The target is a LysM peptidoglycan-binding domain-containing protein from a Tissierellia bacterium, and the binder is a 114-residue nanobody.

Target sequence: MKKKRYRITNKIRFYTFLTLTLIIGGIFTSTLLSTARAYSDPVDIPYEEVIVAEGDTLWYIAVEFTPQSYDVREMIYNIRQLNHLETVSIYPGDKIKVPIIDGKK

Starting nanobody: QVQLVESGGGLVQAEGSLRLSCLVSGDISYIYAMGWYRQAPGKQREFVARIRRNGIIQYADSVRGRFTISKDNSKKTLYLQMGSLQPEDTAVYYCRLGSSGAYWGQGTQVTVSS

The site ran from a strand (target Glu48 to Ile51), past Asp56, to a helix bearing Tyr60, Glu64 and Phe65, with loops alongside. Initially, binder Arg50 and Arg52 in CDR2 paired with its acidic residues, while Ala33 and Arg53 lay against the helix.

All structures and binding outcomes here were computed, not measured. Numbering is sequential along each chain and follows no antibody scheme. Each design was made from, and compared with, the best so far, called the reference.

## Design 1: G101E

Predicted binding with G101E held about level. Gly101 in CDR3 had only grazed the target, whereas the glutamate rested against target Ile100 and made a backbone hydrogen bond with Ile101. Binder Tyr32 and Ser99 also gained hydrogen bonds, but these additions brought no clear benefit, and the mutation was not kept.

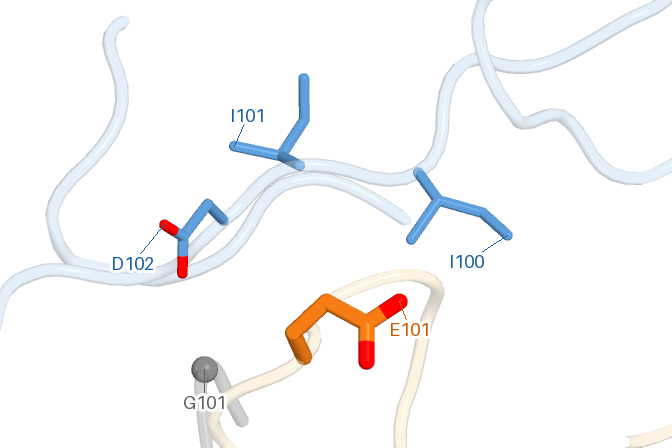
G101E near target Ile100, Ile101 and Asp102, with the old binder laid onto the new pose (old side chain gray, new orange, target blue). Dashes in these pictures mark polar contacts in a single prediction; the text follows the consensus of the predictions, so the two can differ.

## Design 2: R52Y

Once R52Y was in the sequence, predicted affinity was far lower. Binder Arg52 had formed salt bridges with target Asp56 and Glu64 and a hydrogen bond to the Ile51 backbone. The variant could not be placed reliably, probably because a neutral ring cannot replace a positive charge between carboxylates.

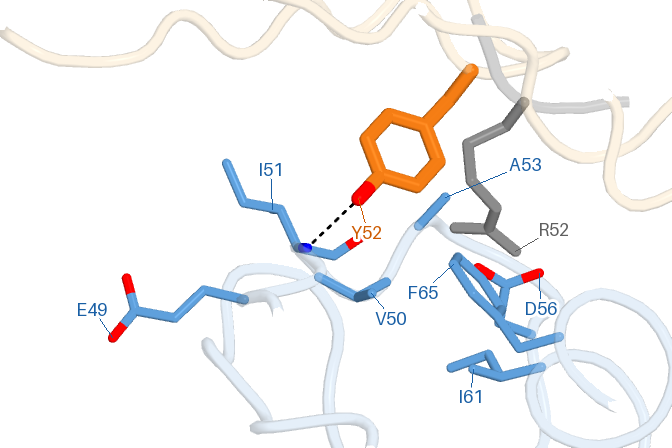
R52Y among target Val50, Ile51, Asp56 and Phe65.

## Design 3: Y32R, R50V, G101V

The variant with Y32R, R50V and G101V was predicted to bind far less strongly than the reference, and its pose was uncertain. Binder Tyr32 in CDR1 and Gly101 had been peripheral, but Arg50 had paired with target Glu48, bonded to the Glu49 backbone and leaned on Phe65. Its loss is the likeliest cause, though the mutations were not separated.

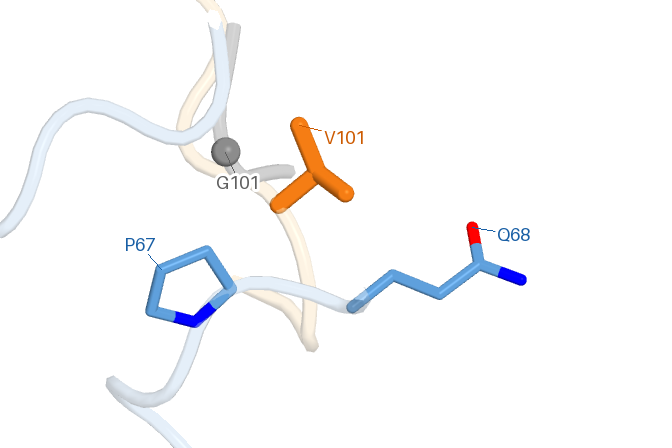
G101V beside target Pro67 and Gln68.

## Design 4: R52M, N54V, G98W

Together, R52M, N54V and G98W greatly destabilized the modelled complex, leaving no dependable pose. Methionine lacks the charge behind the salt bridges of binder Arg52. Asn54 in CDR2 and Gly98 in CDR3 had made only glancing contact, although a tryptophan might crowd the target helix. Any of these changes could have contributed.

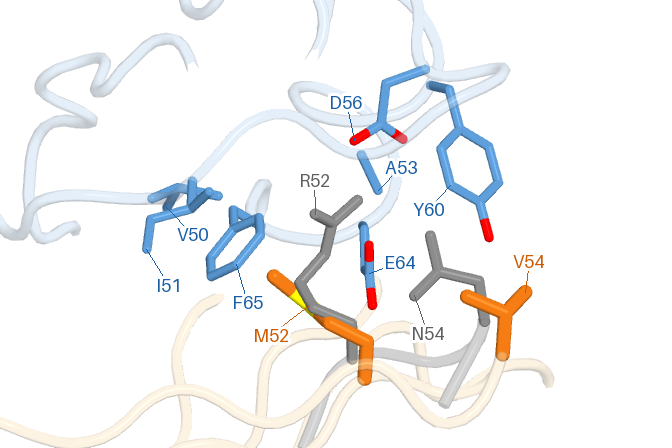
R52M and N54V, laid onto the earlier pose, near target Asp56, Tyr60 and Glu64.

## Design 5: G98E

G98E seemed to hurt predicted binding badly. Binder Gly98 had sat just off target Glu64, Phe65 and Thr66, and the variant found no convincing placement. A carboxylate was presumably unwelcome beside an aromatic ring on an already acidic surface. The starting design remained the reference.

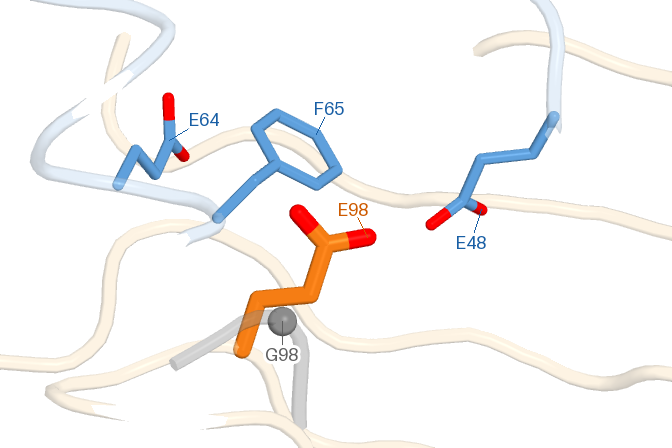
G98E, laid onto the earlier pose, near target Glu48, Glu64 and Phe65.

## Design 6: A33P, N54D, G101Y

Predicted binding improved with A33P, N54D and G101Y, and all three were carried forward. In CDR1, Pro33 lay against target Glu64 and Phe65 as alanine had, but lost the backbone hydrogen bond to Glu64. Binder Asp54 and Tyr101 made no lasting contact, while framework Asp61 gained a salt bridge with target Lys95. Proline may have stiffened its loop usefully, but no single mutation can be credited.

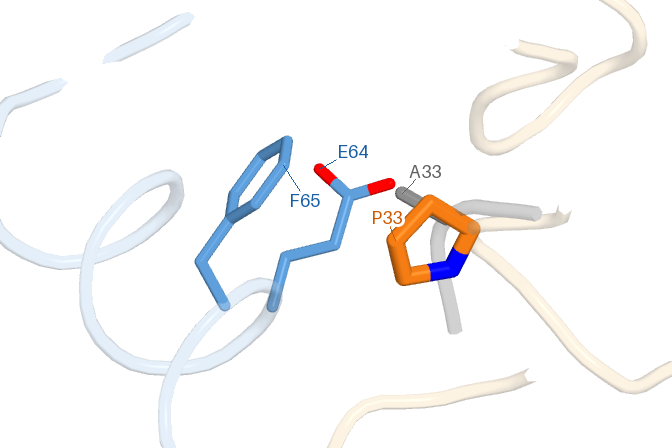
A33P against target Glu64 and Phe65.

## Design 7: R50K, I56V, Y59F

With R50K, I56V and Y59F in CDR2, expected affinity was far lower, and no trustworthy pose emerged. Binder Ile56 and Tyr59 had only brushed target Ala53 and Ile51, so suspicion falls on Arg50. Lysine keeps the charge but may be unable to engage target Glu48 and the Glu49 backbone together, as a branched guanidinium can.

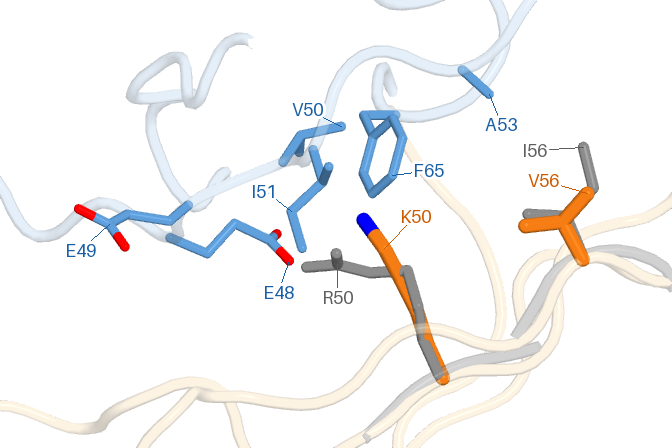
R50K and I56V, laid onto the earlier pose, near target Glu48, Glu49, Ala53 and Phe65.

## Design 8: S99D

The S99D variant was predicted to bind much less strongly than the reference. Ser99 in CDR3 had hydrogen-bonded to the backbone of target Glu64 and nestled against Phe65 and Thr66. Aspartate cannot donate that bond and brings negative charge toward the helix end, which may explain why the variant had no settled pose.

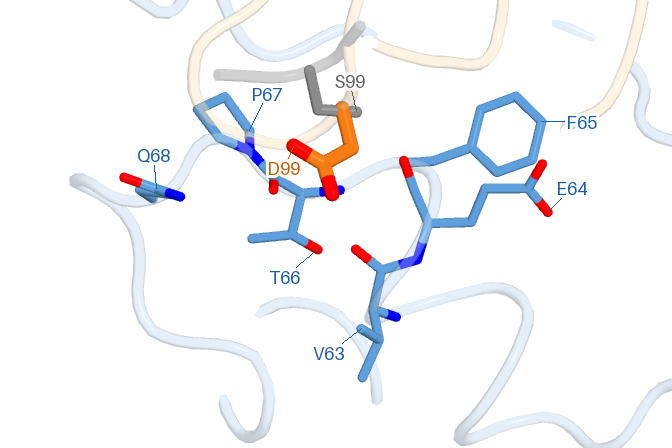
S99D, laid onto the earlier pose, near target Glu64, Phe65 and Thr66.

## Design 9: G98I

G98I greatly stabilized the modelled complex and entered the reference. Where glycine had made no steady contact, binder Ile98 packed against target Phe65 and Pro67. Further along CDR3, Ser100 gained hydrogen bonds with target Ser69, and Tyr101 settled against that residue. This patch apparently rewards a moderately sized hydrophobic side chain, which would also fit the poor result with glutamate.

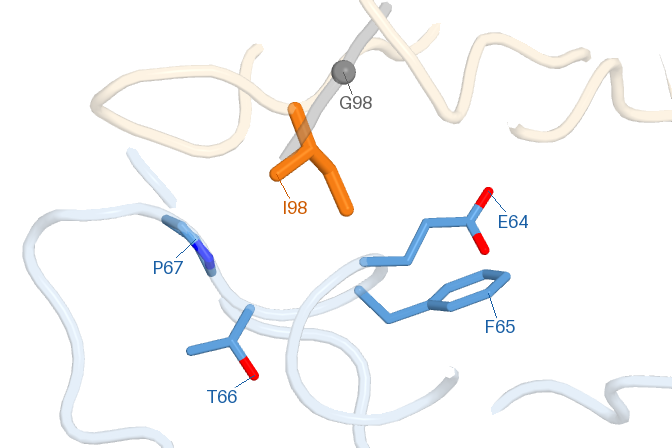
G98I beside target Glu64, Phe65, Thr66 and Pro67.

## Design 10: R96Y

R96Y appeared to hurt computed binding severely. Arg96 in CDR3 had formed a salt bridge with target Glu48 and a hydrogen bond to the Ile101 backbone. Tyrosine made neither and merely skimmed Glu48, suggesting that arginine's charge and reach both mattered.

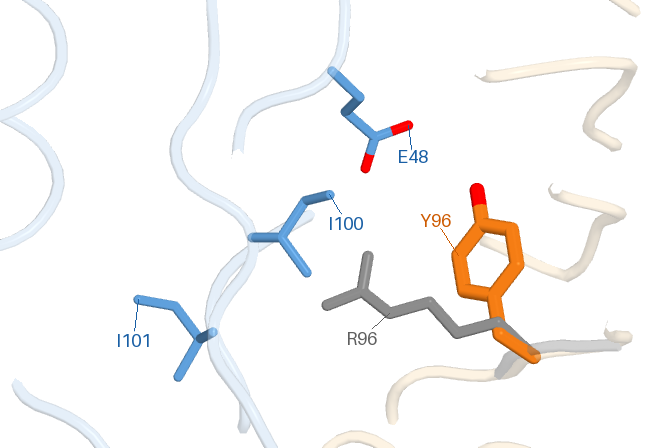
R96Y near target Glu48, Ile100 and Ile101.

## Design 11: R52L

Predicted binding with R52L worsened sharply, and the binder's position became uncertain. Leucine might mimic some of the arginine's packing against target Glu64 and Phe65, but it offers nothing to the carboxylates or the Ile51 backbone. As with tyrosine, the lost polar interactions seem decisive.

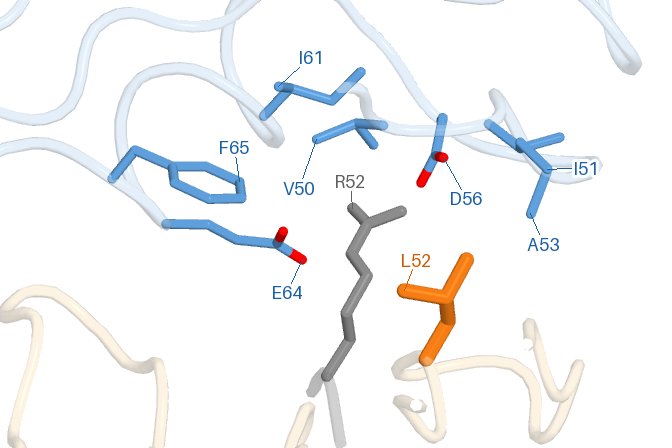
R52L among target Ile51, Asp56, Glu64 and Phe65.

## Design 12: R50F, I98K, S100K

Once R50F, I98K and S100K were in, predicted affinity was far lower, with no reliable pose. Phenylalanine removed binder Arg50's means of pairing with target Glu48, and Lys98 put a charge where isoleucine had covered target Phe65 and Pro67. Binder Ser100 had held target Gln68 and Ser69 through its backbone, so its replacement is harder to judge. The blame cannot be apportioned.

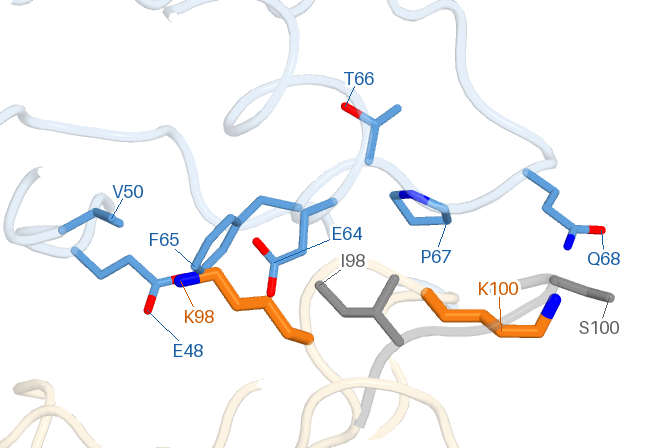
S100K and I98K, laid onto the earlier pose, near target Phe65, Pro67 and Gln68.

## Design 13: Y101V

The Y101V variant was predicted to bind about as strongly as the reference, which kept its tyrosine. That ring had rested on target Ser69, while valine only skirted Pro67, Ser69 and Lys104. As G101E had suggested, this binder side chain seemed to matter little.

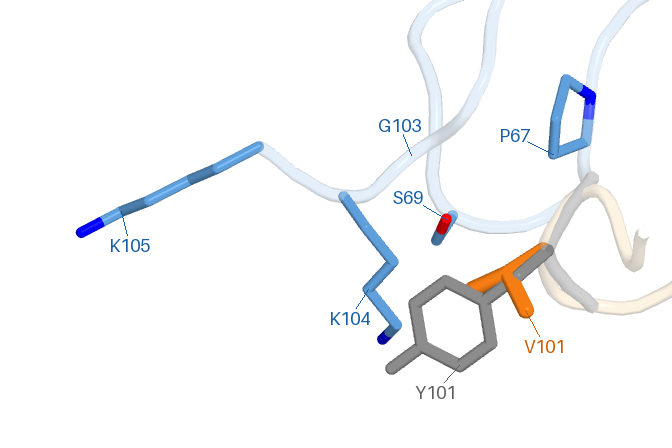
Y101V near target Pro67, Ser69, Gly103 and Lys104.

## Design 14: A102S

A102S stabilized the modelled complex and was carried forward. Ala102 in CDR3 had made a backbone hydrogen bond with target Gly103. Serine instead paired its backbone with that of target Asp102, packed against that residue and hydrogen-bonded to it through the hydroxyl. A small donor plausibly suits this acidic spot.

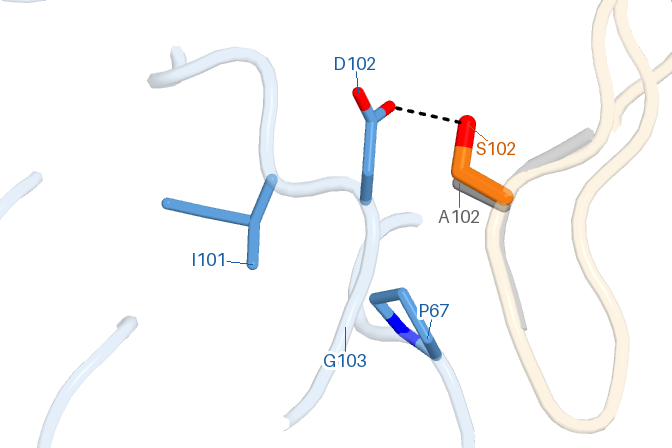
A102S beside target Ile101, Asp102 and Gly103.

## Design 15: R50G, R53P, S99T

R50G, R53P and S99T together seemed very damaging to predicted binding, and the complex could not be modelled with confidence. Glycine removed the side chain that had spanned target Glu48, Glu49, Val50 and Phe65. Proline may have distorted CDR2 where Arg53 had met target Tyr60 and Glu64. Binder Ser99 by now used only its backbone, bonding to target Gln68.

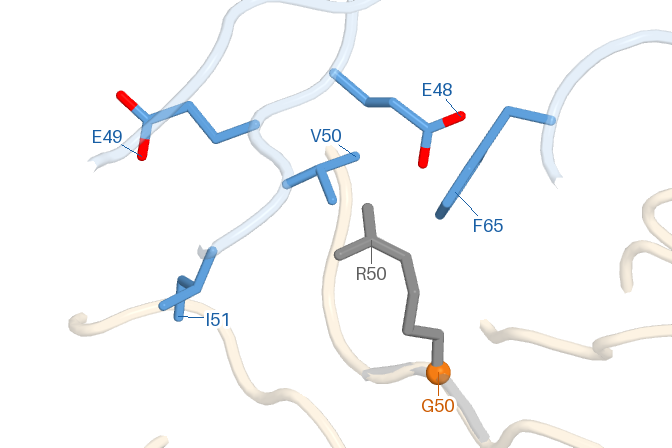
R50G, laid onto the earlier pose, near target Glu48, Glu49, Val50 and Phe65.

## Design 16: P33I

Computed binding with P33I worsened greatly. Isoleucine touched target Glu64 and Phe65 just as proline had. Binder Tyr32 gained contacts with target Gln68, while binder Arg50 lost its packing against target Val50. These shifts do not explain so large a loss, though greater bulk or a looser CDR1 might.

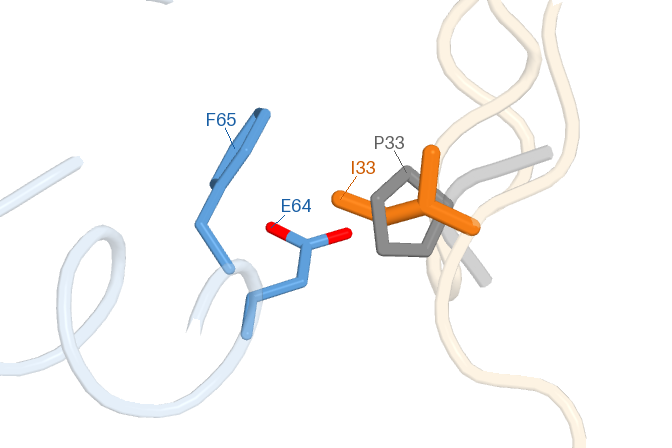
P33I against target Glu64 and Phe65.

## Design 17: S99T

With S99T alone, expected affinity was essentially unchanged, and the reference kept serine. Threonine preserved the backbone hydrogen bond with target Gln68 and, unlike aspartate, added no charge. This points to R50G, R53P or both as the trouble in design 15.

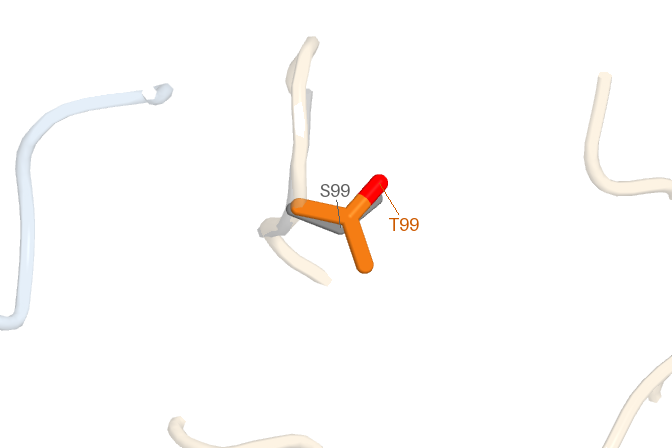
S99T, with no target residue close enough to be drawn.

## Design 18: R52T

The R52T variant was predicted to bind far less strongly than the reference and had no credible pose. Threonine is short and neutral, so it could not reproduce the salt bridges to target Asp56 and Glu64. That probable cause fits every replacement tried for binder Arg52.

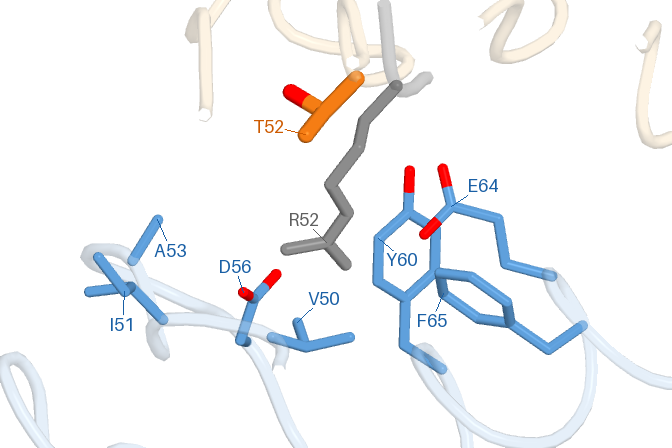
R52T among target Ile51, Asp56, Tyr60 and Glu64.

## The best design and what the target wants

Design 14 was the best, carrying A33P, N54D, G98I, G101Y and A102S. It was predicted to bind far better than the start, with a confidently modelled interface.

Final sequence: QVQLVESGGGLVQAEGSLRLSCLVSGDISYIYPMGWYRQAPGKQREFVARIRRDGIIQYADSVRGRFTISKDNSKKTLYLQMGSLQPEDTAVYYCRLISSYSYWGQGTQVTVSS

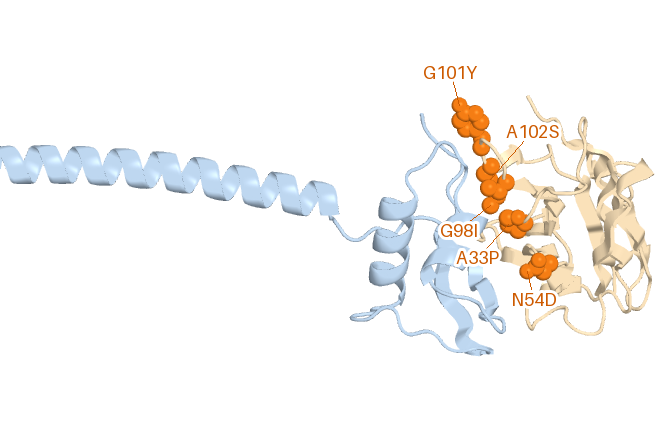
The final complex, with the target pale blue, the binder pale orange and the side chains that differ from the start as orange spheres.

The predictions favor arginines that meet the target's carboxylates and its backbone at once: binder Arg52 against target Asp56 and Glu64, and binder Arg50 and Arg96 around target Glu48. Single mutations support this at positions 52 and 96, whereas Arg50 was only changed alongside other residues. Binder Tyr37, Arg53, Gln58, Asp61 and Trp104 added contacts whose individual worth was not tested.

Around this charged core, the predictions favor proline at binder position 33 against the helix, a medium-sized hydrophobic residue such as isoleucine at 98 over target Phe65 and Pro67, and a small hydrogen-bond donor at 102 for target Asp102. Binder positions 99 and 100 held target Gln68 and Ser69 through the backbone, with serine or threonine acceptable at 99, while 101 tolerated varied side chains. The changes to avoid, on these predictions, are replacing the core arginines, putting acidic residues at 98 or 99, and exchanging Pro33 for the bulkier isoleucine.